# A Helical Minibinder on a DUF86 Domain-Containing Protein

The binder covered a mostly helical surface of a DUF86 domain-containing protein from Sphingomonadaceae, where leucine, isoleucine, methionine and valine side chains lay alongside charged and polar groups. All structures and binding outcomes here were computed, not measured.

Target sequence: MGRPLTDLDLRLAAELDHARDMLVMMGDELSTDFAVVSRHGLSLQAIDIVGQMLGHIANVVRSEDRPHAVEQIGMCDLKAKLSRAA

Starting binder: DDEDDEDRRRRRRRRRRRRRRFRRRIIRQLEQILERLERIAELFEEYIKDDPDDPIAMELFMYLMVIYVIFKFIYEAFVRDLLDDDDDDDDDD

Structure prediction before any mutation:
């Protein structure tokens, strides 16, 4: 049942992780600015959520057992948040 | 007295320049992330075409589209607010 990883899988996972890292670094920088925190608190939370989601998608893409990896997202409550938005 | 006013204006000008540089840097970072998300979406489209029967790939693509929409909203909120603040600074002069 383990799926062999392709070059596309690895590149996609790497791009997702890179985007997550950029978001984490930017969110950390923004969080040190009191004006940004008080005016854009919801946007900072959304940045954090998006970064976590990108990391989870990358984990699924590179996983040998993708259905199991997707189930782990649901246990992290991210899937529930997305289901509410739908 | 005149020296105090000049010092106050200099400090205010220094603070405005720092805020303006910070805001521009943040907007540039947001634009870079948006470009990367668009590239990721293109790679994901290729990923789905390679195995169109894979329901996991389709579910991940849907999550990615939600992420893209959310991030685009974040980008617009920051750009609008930061640009409005920059314009207000000019009016104060």
């Amino acid at each position: 049942m383990g799926r062999p990883l392709t070059d596309l899988d690895l590149r996609l996972a790497a791009e997702l992780d890179h985007a997550r890292d950029m978001l984490v670094m930017m969110g950390d920088e923004l969080s040190t600015d009191f004006a940004v925190v008080s005016r854009h608190g919801l946007s900072l939370q959304a940045i954090d959520i998006v970064g976590q989601m990108l990391g989870h998608i990358a984990n699924v893409v590179r996983s040998e057992d993708r259905p199991h990896a997707v189930e782990q997202i649901g246990m992290c409550d991210l899937k529930a948040k997305l289901s509410r938005a739908a | 007295d005149d020296e105090d006013d000049e010092d106050r204006r200099r400090r205010r000008r220094r603070r405005r320049r720092r805020r303006r540089r910070f805001r521009r840097r943040i907007i540039r970072q947001l634009e870079q992330i948006l470009e990367r998300l668009e590239r990721i979406a293109e790679l994901f489209e290729e990923y789905i075409k390679d195995d169109p029967d894979d329901p996991i790939a389709m579910e991940l693509f849907m999550y990615l589209m939600v992420i893209y929409v959310i991030f685009k909203f974040i980008y617009e909120a920051f750009v609008r607010d930061l640009l409005d603040d920059d314009d207000d600074d000019d009016d104060d002069d």

The binder's first helix ran along the target from L8 to L30, and its second lay across the target from V36 to V70. Each design was made from, and compared with, the best one so far, called the parent.

## Design 1

Under Y47→I + F78→H, the predicted interface became weaker. Binder I47 still touched target L8 and L12 but lacked tyrosine's hydrogen bonds to target D9 and R66. Binder H78 gained a hydrogen bond to target S43 while losing target L30 and V36. That lost nonpolar packing may have mattered, although neither change was isolated. Both were discarded.

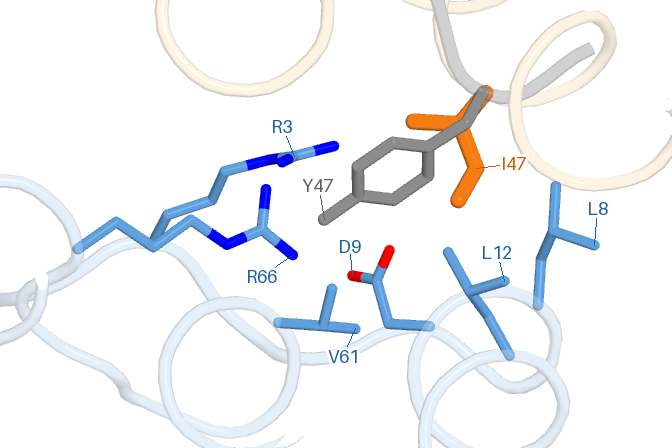
Y47→I near target L8, D9, L12 and R66, with the old side chain gray, the new orange and target residues blue. Dashes in these pictures mark polar contacts in a single prediction; the text follows the consensus of the predictions, so the two can differ.

## Design 2

Per the model, I40→G + E59→F + A77→Q probably lowered affinity. Binder I40, in the first helix, had rested against target E15 and L16, whereas glycine only grazed target L12. The other two positions made little contact before or after. Lost packing and glycine's poor helix propensity were plausible causes, and the parent stayed.

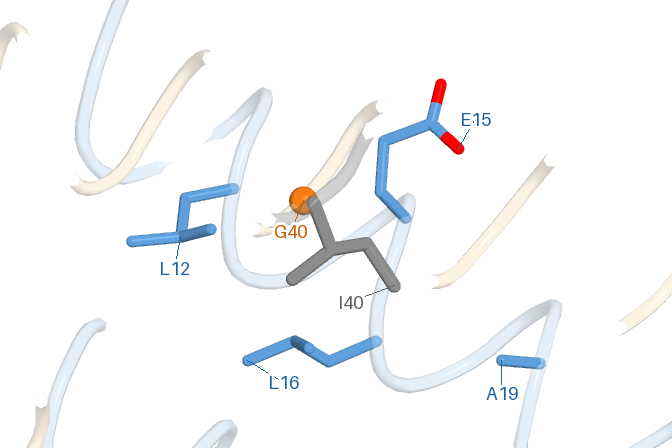
I40→G beside target L12, E15, L16 and A19.

## Design 3

For the Q32→R + I40→F variant, predicted affinity declined. Binder position 32 still only brushed target M22. Binder F40 added contact with target L12, but nearby binder L37 and F44 lost target L54 and I57, respectively. The ring may have been too bulky to let its neighbors settle. Neither change was kept.

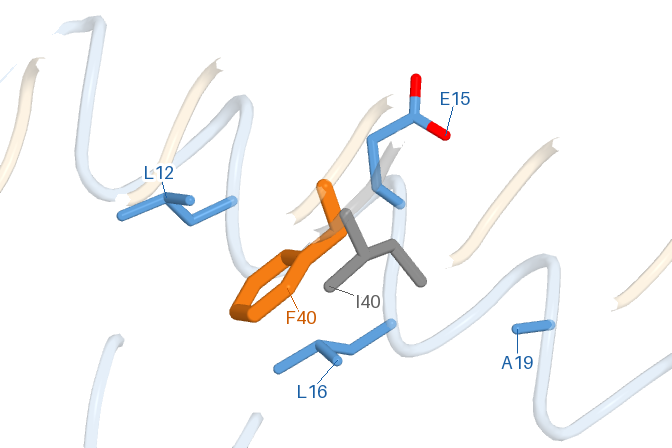
I40→F near target L12, E15 and L16.

## Design 4

The binder with L43→P + I74→E was predicted to underperform the parent and was dropped. Binder P43 touched target L12, but proline tends to disrupt helices. Binder E74 hydrogen-bonded to target S43 and gave up target I47, bringing a charge to a partly nonpolar patch. Either could have been responsible.

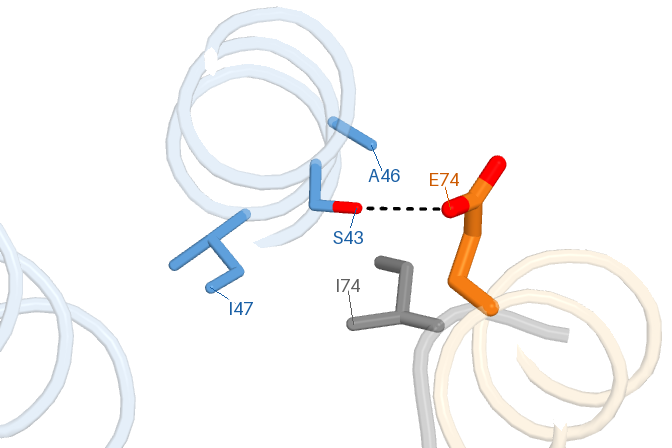
I74→E beside target S43, A46 and I47.

## Design 5

Y63→T + I74→S seemed binding-neutral in the model. In the binder's second helix, T63 settled against target I57, which tyrosine had only skimmed, while S74 lost target A46 and I47. New first-helix contacts with target E29 may have offset the loss. The parent stood.

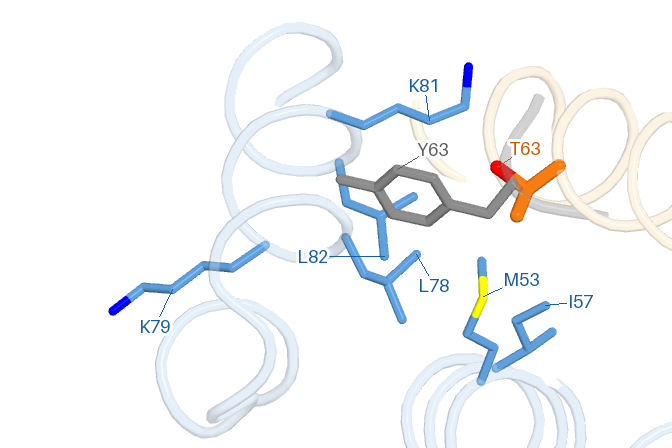
Y63→T with target M53, I57, L78 and L82.

## Design 6

Under F44→E + L60→M, the computed interface became neither stronger nor weaker. Binder E44 kept target L12 but lost I57, while the longer, flexible binder M60 held target I57 and V60 and also reached V61. Gain and loss may have balanced, and neither change was retained.

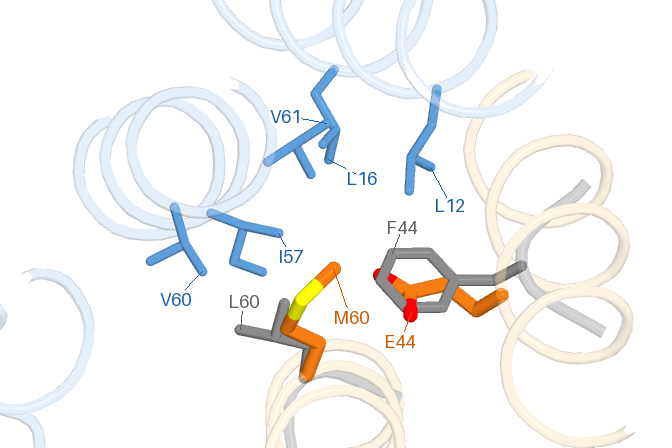
L60→M + F44→E near target L12, I57, V60 and V61.

## Design 7

According to the model, I26→W + I40→W + L64→F probably reduced affinity. Binder W26 stayed on target L30, and binder F64 made little contact. Binder W40 added a hydrogen bond to the backbone of target L12, yet binder F44 lost target I57. Crowding at position 40 was again possible but unproven. The parent remained.

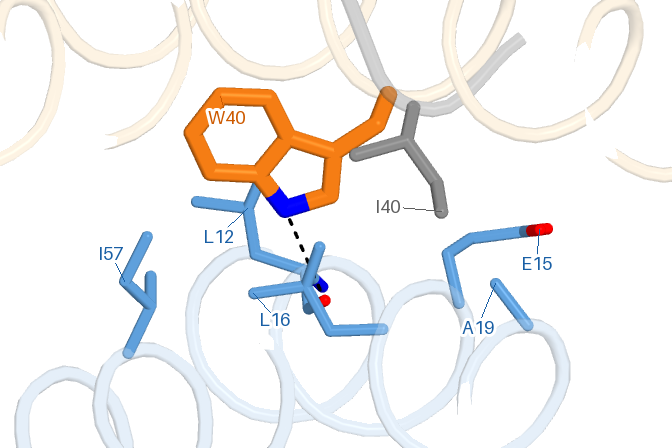
I40→W among target L12, E15, L16 and I57.

## Design 8

For the Q32→N + L60→V variant, predicted affinity held steady. Binder position 32 remained marginal. The shorter binder V60 scarcely reached target I57 and V60, but binder L64 now met target I57, perhaps compensating. Neither change went forward.

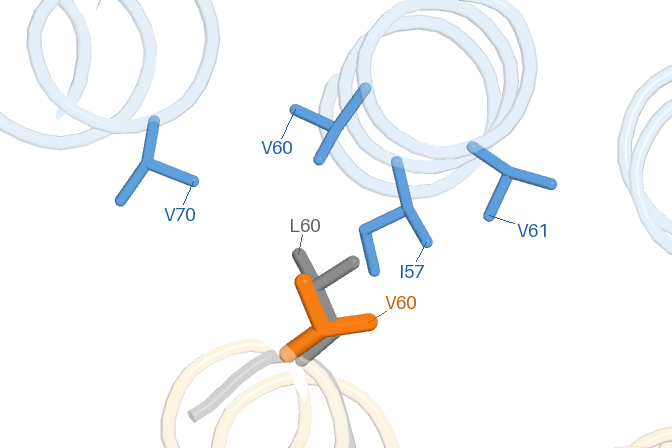
L60→V near target I57, V60 and V70.

## Design 9

The binder with M62→R + Y63→I was predicted to outbind the parent. Binder Y63 had only brushed target M53 and I57, whereas isoleucine nestled against target L78, K81 and L82, and binder P55 gained target A85. Binder position 62 had no stable contact in either form. A branched nonpolar side chain plausibly suited the two leucines, though an indirect contribution from the arginine could not be excluded. Both changes were carried forward.

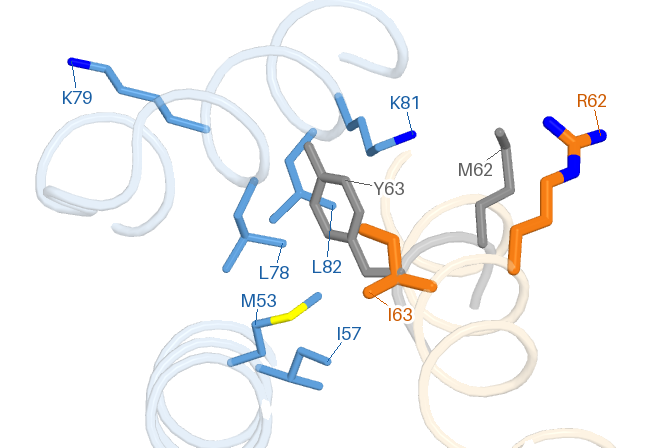
Y63→I + M62→R with target M53, I57, L78, K81 and L82.

## Design 10

E46→Q + Y47→A seemed to help binding in the model. Both positions, late in the binder's first helix, kept touching target L8, although alanine gave up target D9, L12 and R66. Elsewhere, binder L43 gained target L8, binder L60 regained target V60, and binder D54 formed a salt bridge with target R3. Tyrosine's hydrogen bonds thus appeared dispensable, and removing its bulk may have let neighbors fit better. This design became the parent.

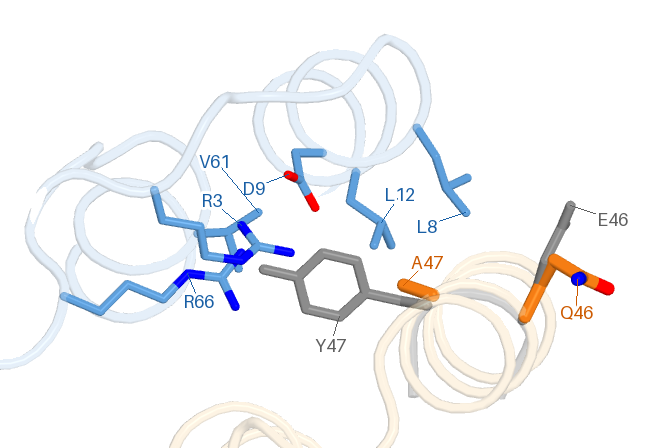
Y47→A + E46→Q near target R3, L8, D9 and R66.

## Design 11

Under D54→R + F78→Y, the modeled interface weakened. Reversing the charge at binder loop position 54 removed salt bridges to target R3 and R66. Binder Y78 kept target L30 but lost V36 and H40, suggesting that the added hydroxyl fitted poorly. Either loss could explain the result, and both changes were dropped.

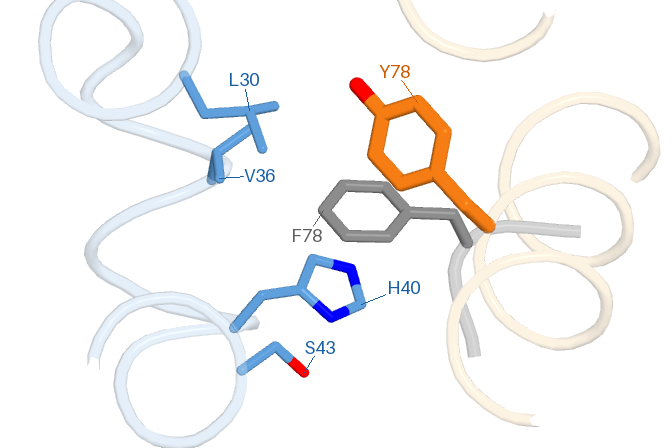
F78→Y beside target L30, V36, H40 and S43.

## Design 12

Per the model, R36→I + I56→L + F71→I probably boosted affinity. Binder I36 lay against target E15, H18 and A19, while binder R39 took over the salt bridge to target E15. Binder L56 kept target R66 and traded P67, V70 and A86 for L82. Binder I71 kept target L23 and added V50, which binder I70 also reached. Better-fitting aliphatic packing was a reasonable explanation, but no single change could be credited. All three entered the parent.

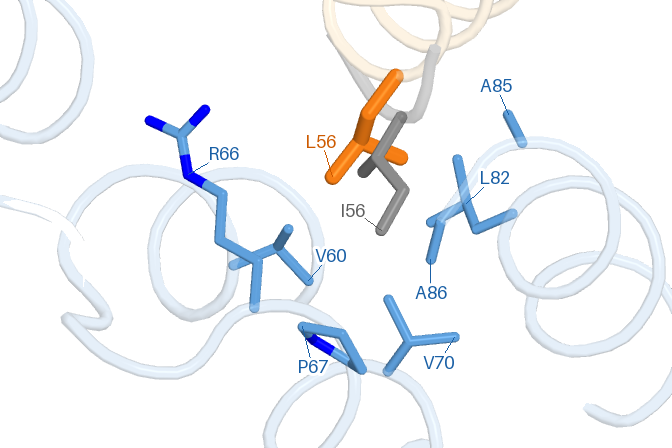
I56→L among target R66, P67, V70, L82 and A86.

## Design 13

For the F22→R + P55→A variant, computed affinity stayed about level. Binder R22 exchanged the ring's packing against target E29, L30 and D33 for a salt bridge to D33, apparently an even trade. Binder A55 touched target A85, as proline had. The parent was retained.

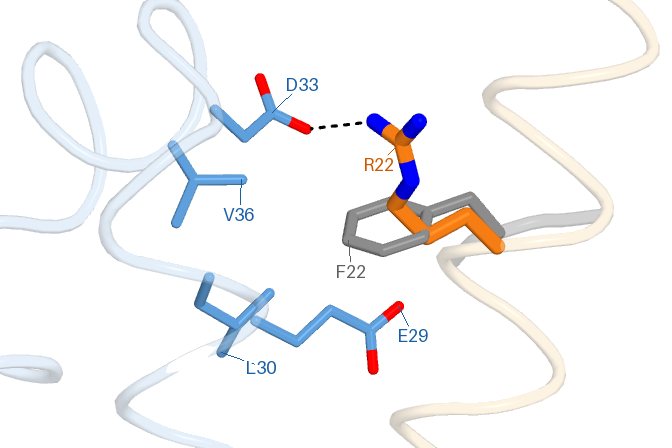
F22→R near target E29, L30 and D33.

## Design 14

The binder with F22→L + V66→G roughly matched the parent in predicted binding and did not replace it. Binder L22 retained only target E29, and binder position 66 had no lasting contact either way. The aromatic ring at position 22 again appeared inessential.

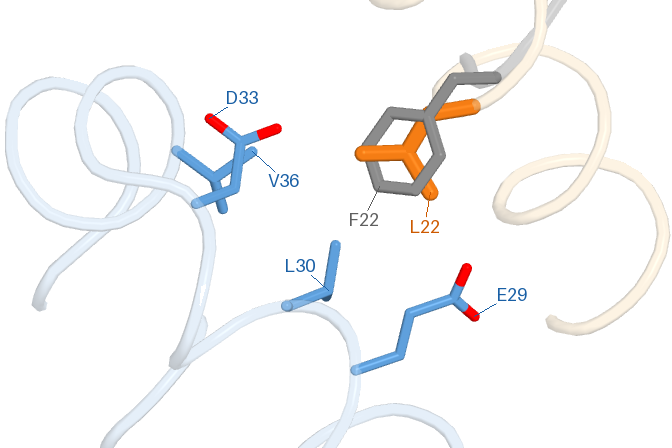
F22→L beside target E29, L30 and D33.

## Design 15

R19→L + P55→A + D84→E seemed neutral for predicted binding. Binder L19 stayed clear of the target, and binder A55 kept target A85. The longer binder E84 formed a salt bridge with target R39, perhaps worth little because binder D81 already paired with that arginine. None was adopted.

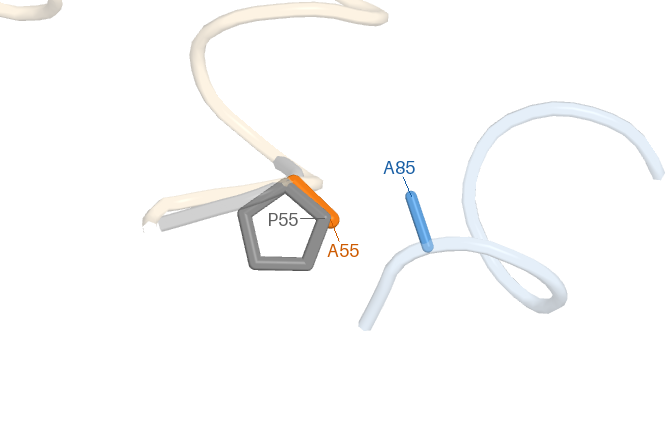
P55→A next to target A85.

## Design 16

Under R19→L + E42→A, the predicted interface was about as strong as before. Binder L19 only grazed target D33, and binder position 42 had no regular partner in either form. Both first-helix sites appeared peripheral, and the parent stayed.

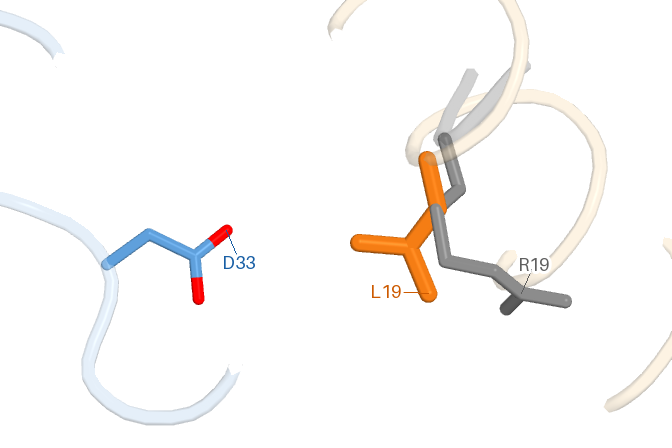
R19→L near target D33.

## Design 17

By the model's estimate, Q46→F + E59→K probably lowered affinity. Binder F46 simply kept target L8. Binder K59 held target L82, shifted from A85 to A86 and hydrogen-bonded to the backbone of target R84, while binder P55 and I63 lost target A85 and K81, respectively. A positive charge may have been unwelcome near target K81 and R84. Both changes were discarded.

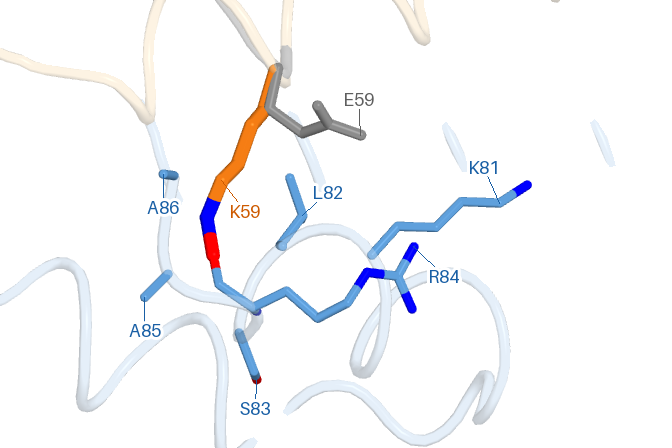
E59→K with target K81, L82, R84, A85 and A86.

## Design 18

For the F44→L + I67→M + D81→T variant, expected affinity held steady. Binder M67 preserved the nonpolar contacts with target V50, M53 and L54. Binder L44 kept target L12 but lost V61, and binder T81 kept a hydrogen bond to target H40 without the salt bridge to target R39. A new bridge from binder R23 to target D33 may have compensated. The parent stood.

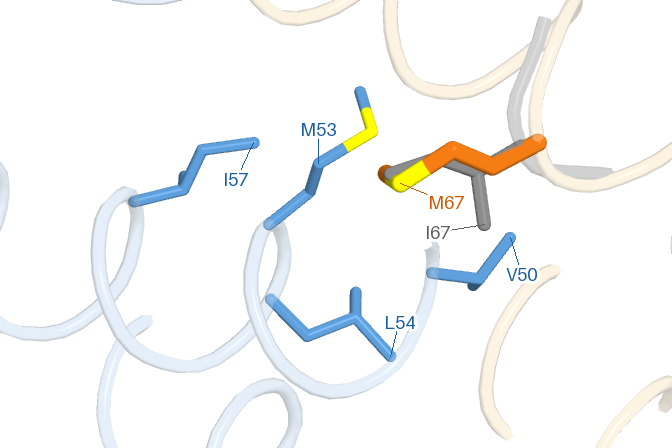
I67→M among target V50, M53, L54 and I57.

## Design 19

The binder with L37→F + I40→V + F78→Y fell short of the parent in predicted binding. Binder F37 gained firmer contact with target L54, but the smaller binder V40 lost target E15, and binder Y78 lost target H40. Those losses may have outweighed the gain. None of the changes was kept.

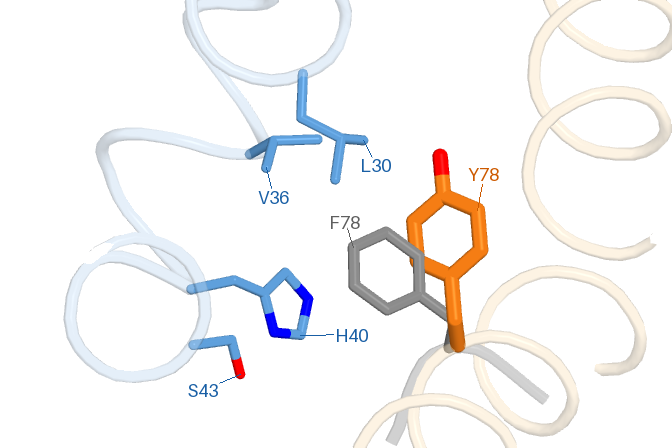
F78→Y near target L30, V36 and H40.

## The final binder

Design 12 was the best overall, with predicted binding far better than that of the start. It carried M62→R + Y63→I, E46→Q + Y47→A, and R36→I + I56→L + F71→I.

Final sequence: DDEDDEDRRRRRRRRRRRRRRFRRRIIRQLEQILEILERIAELFEQAIKDDPDDPLAMELFRILMVIYVIIKFIYEAFVRDLLDDDDDDDDDD

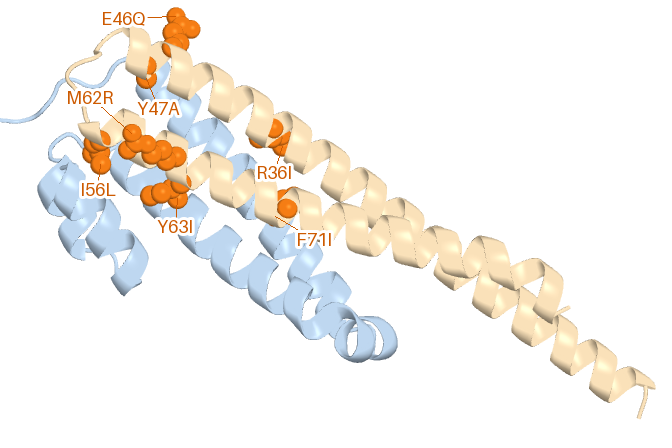
The final complex, with the target pale blue, the binder pale orange and side chains that differ from the start as orange spheres.

## What this target wanted from a binder

The predictions favored two helices presenting mostly medium-sized nonpolar side chains. In the first, binder I33, I36 and I40 covered the target from E15 to L23. In the second, binder I67, I70 and I71 gathered around target V50, while binder L56, L60 and I63 converged on target L82. Binder F78 spanned target L30 and H40. Charge pairs complemented this packing, with binder R25, R39 and D54 meeting target E29, E15 and R66, respectively.

Alanine sufficed at binder position 47, and positions 22, 44, 55, 60, 67 and 81 tolerated the alternatives tried. In contrast, every design that replaced binder I40 with something smaller or larger, or F78 with a more polar ring, fared worse. The predictions also disfavored designs with positive charge at binder position 54 or 59, and the pairing of proline at 43 with glutamate at 74. Because changes always came in groups, each of these preferences remained an inference.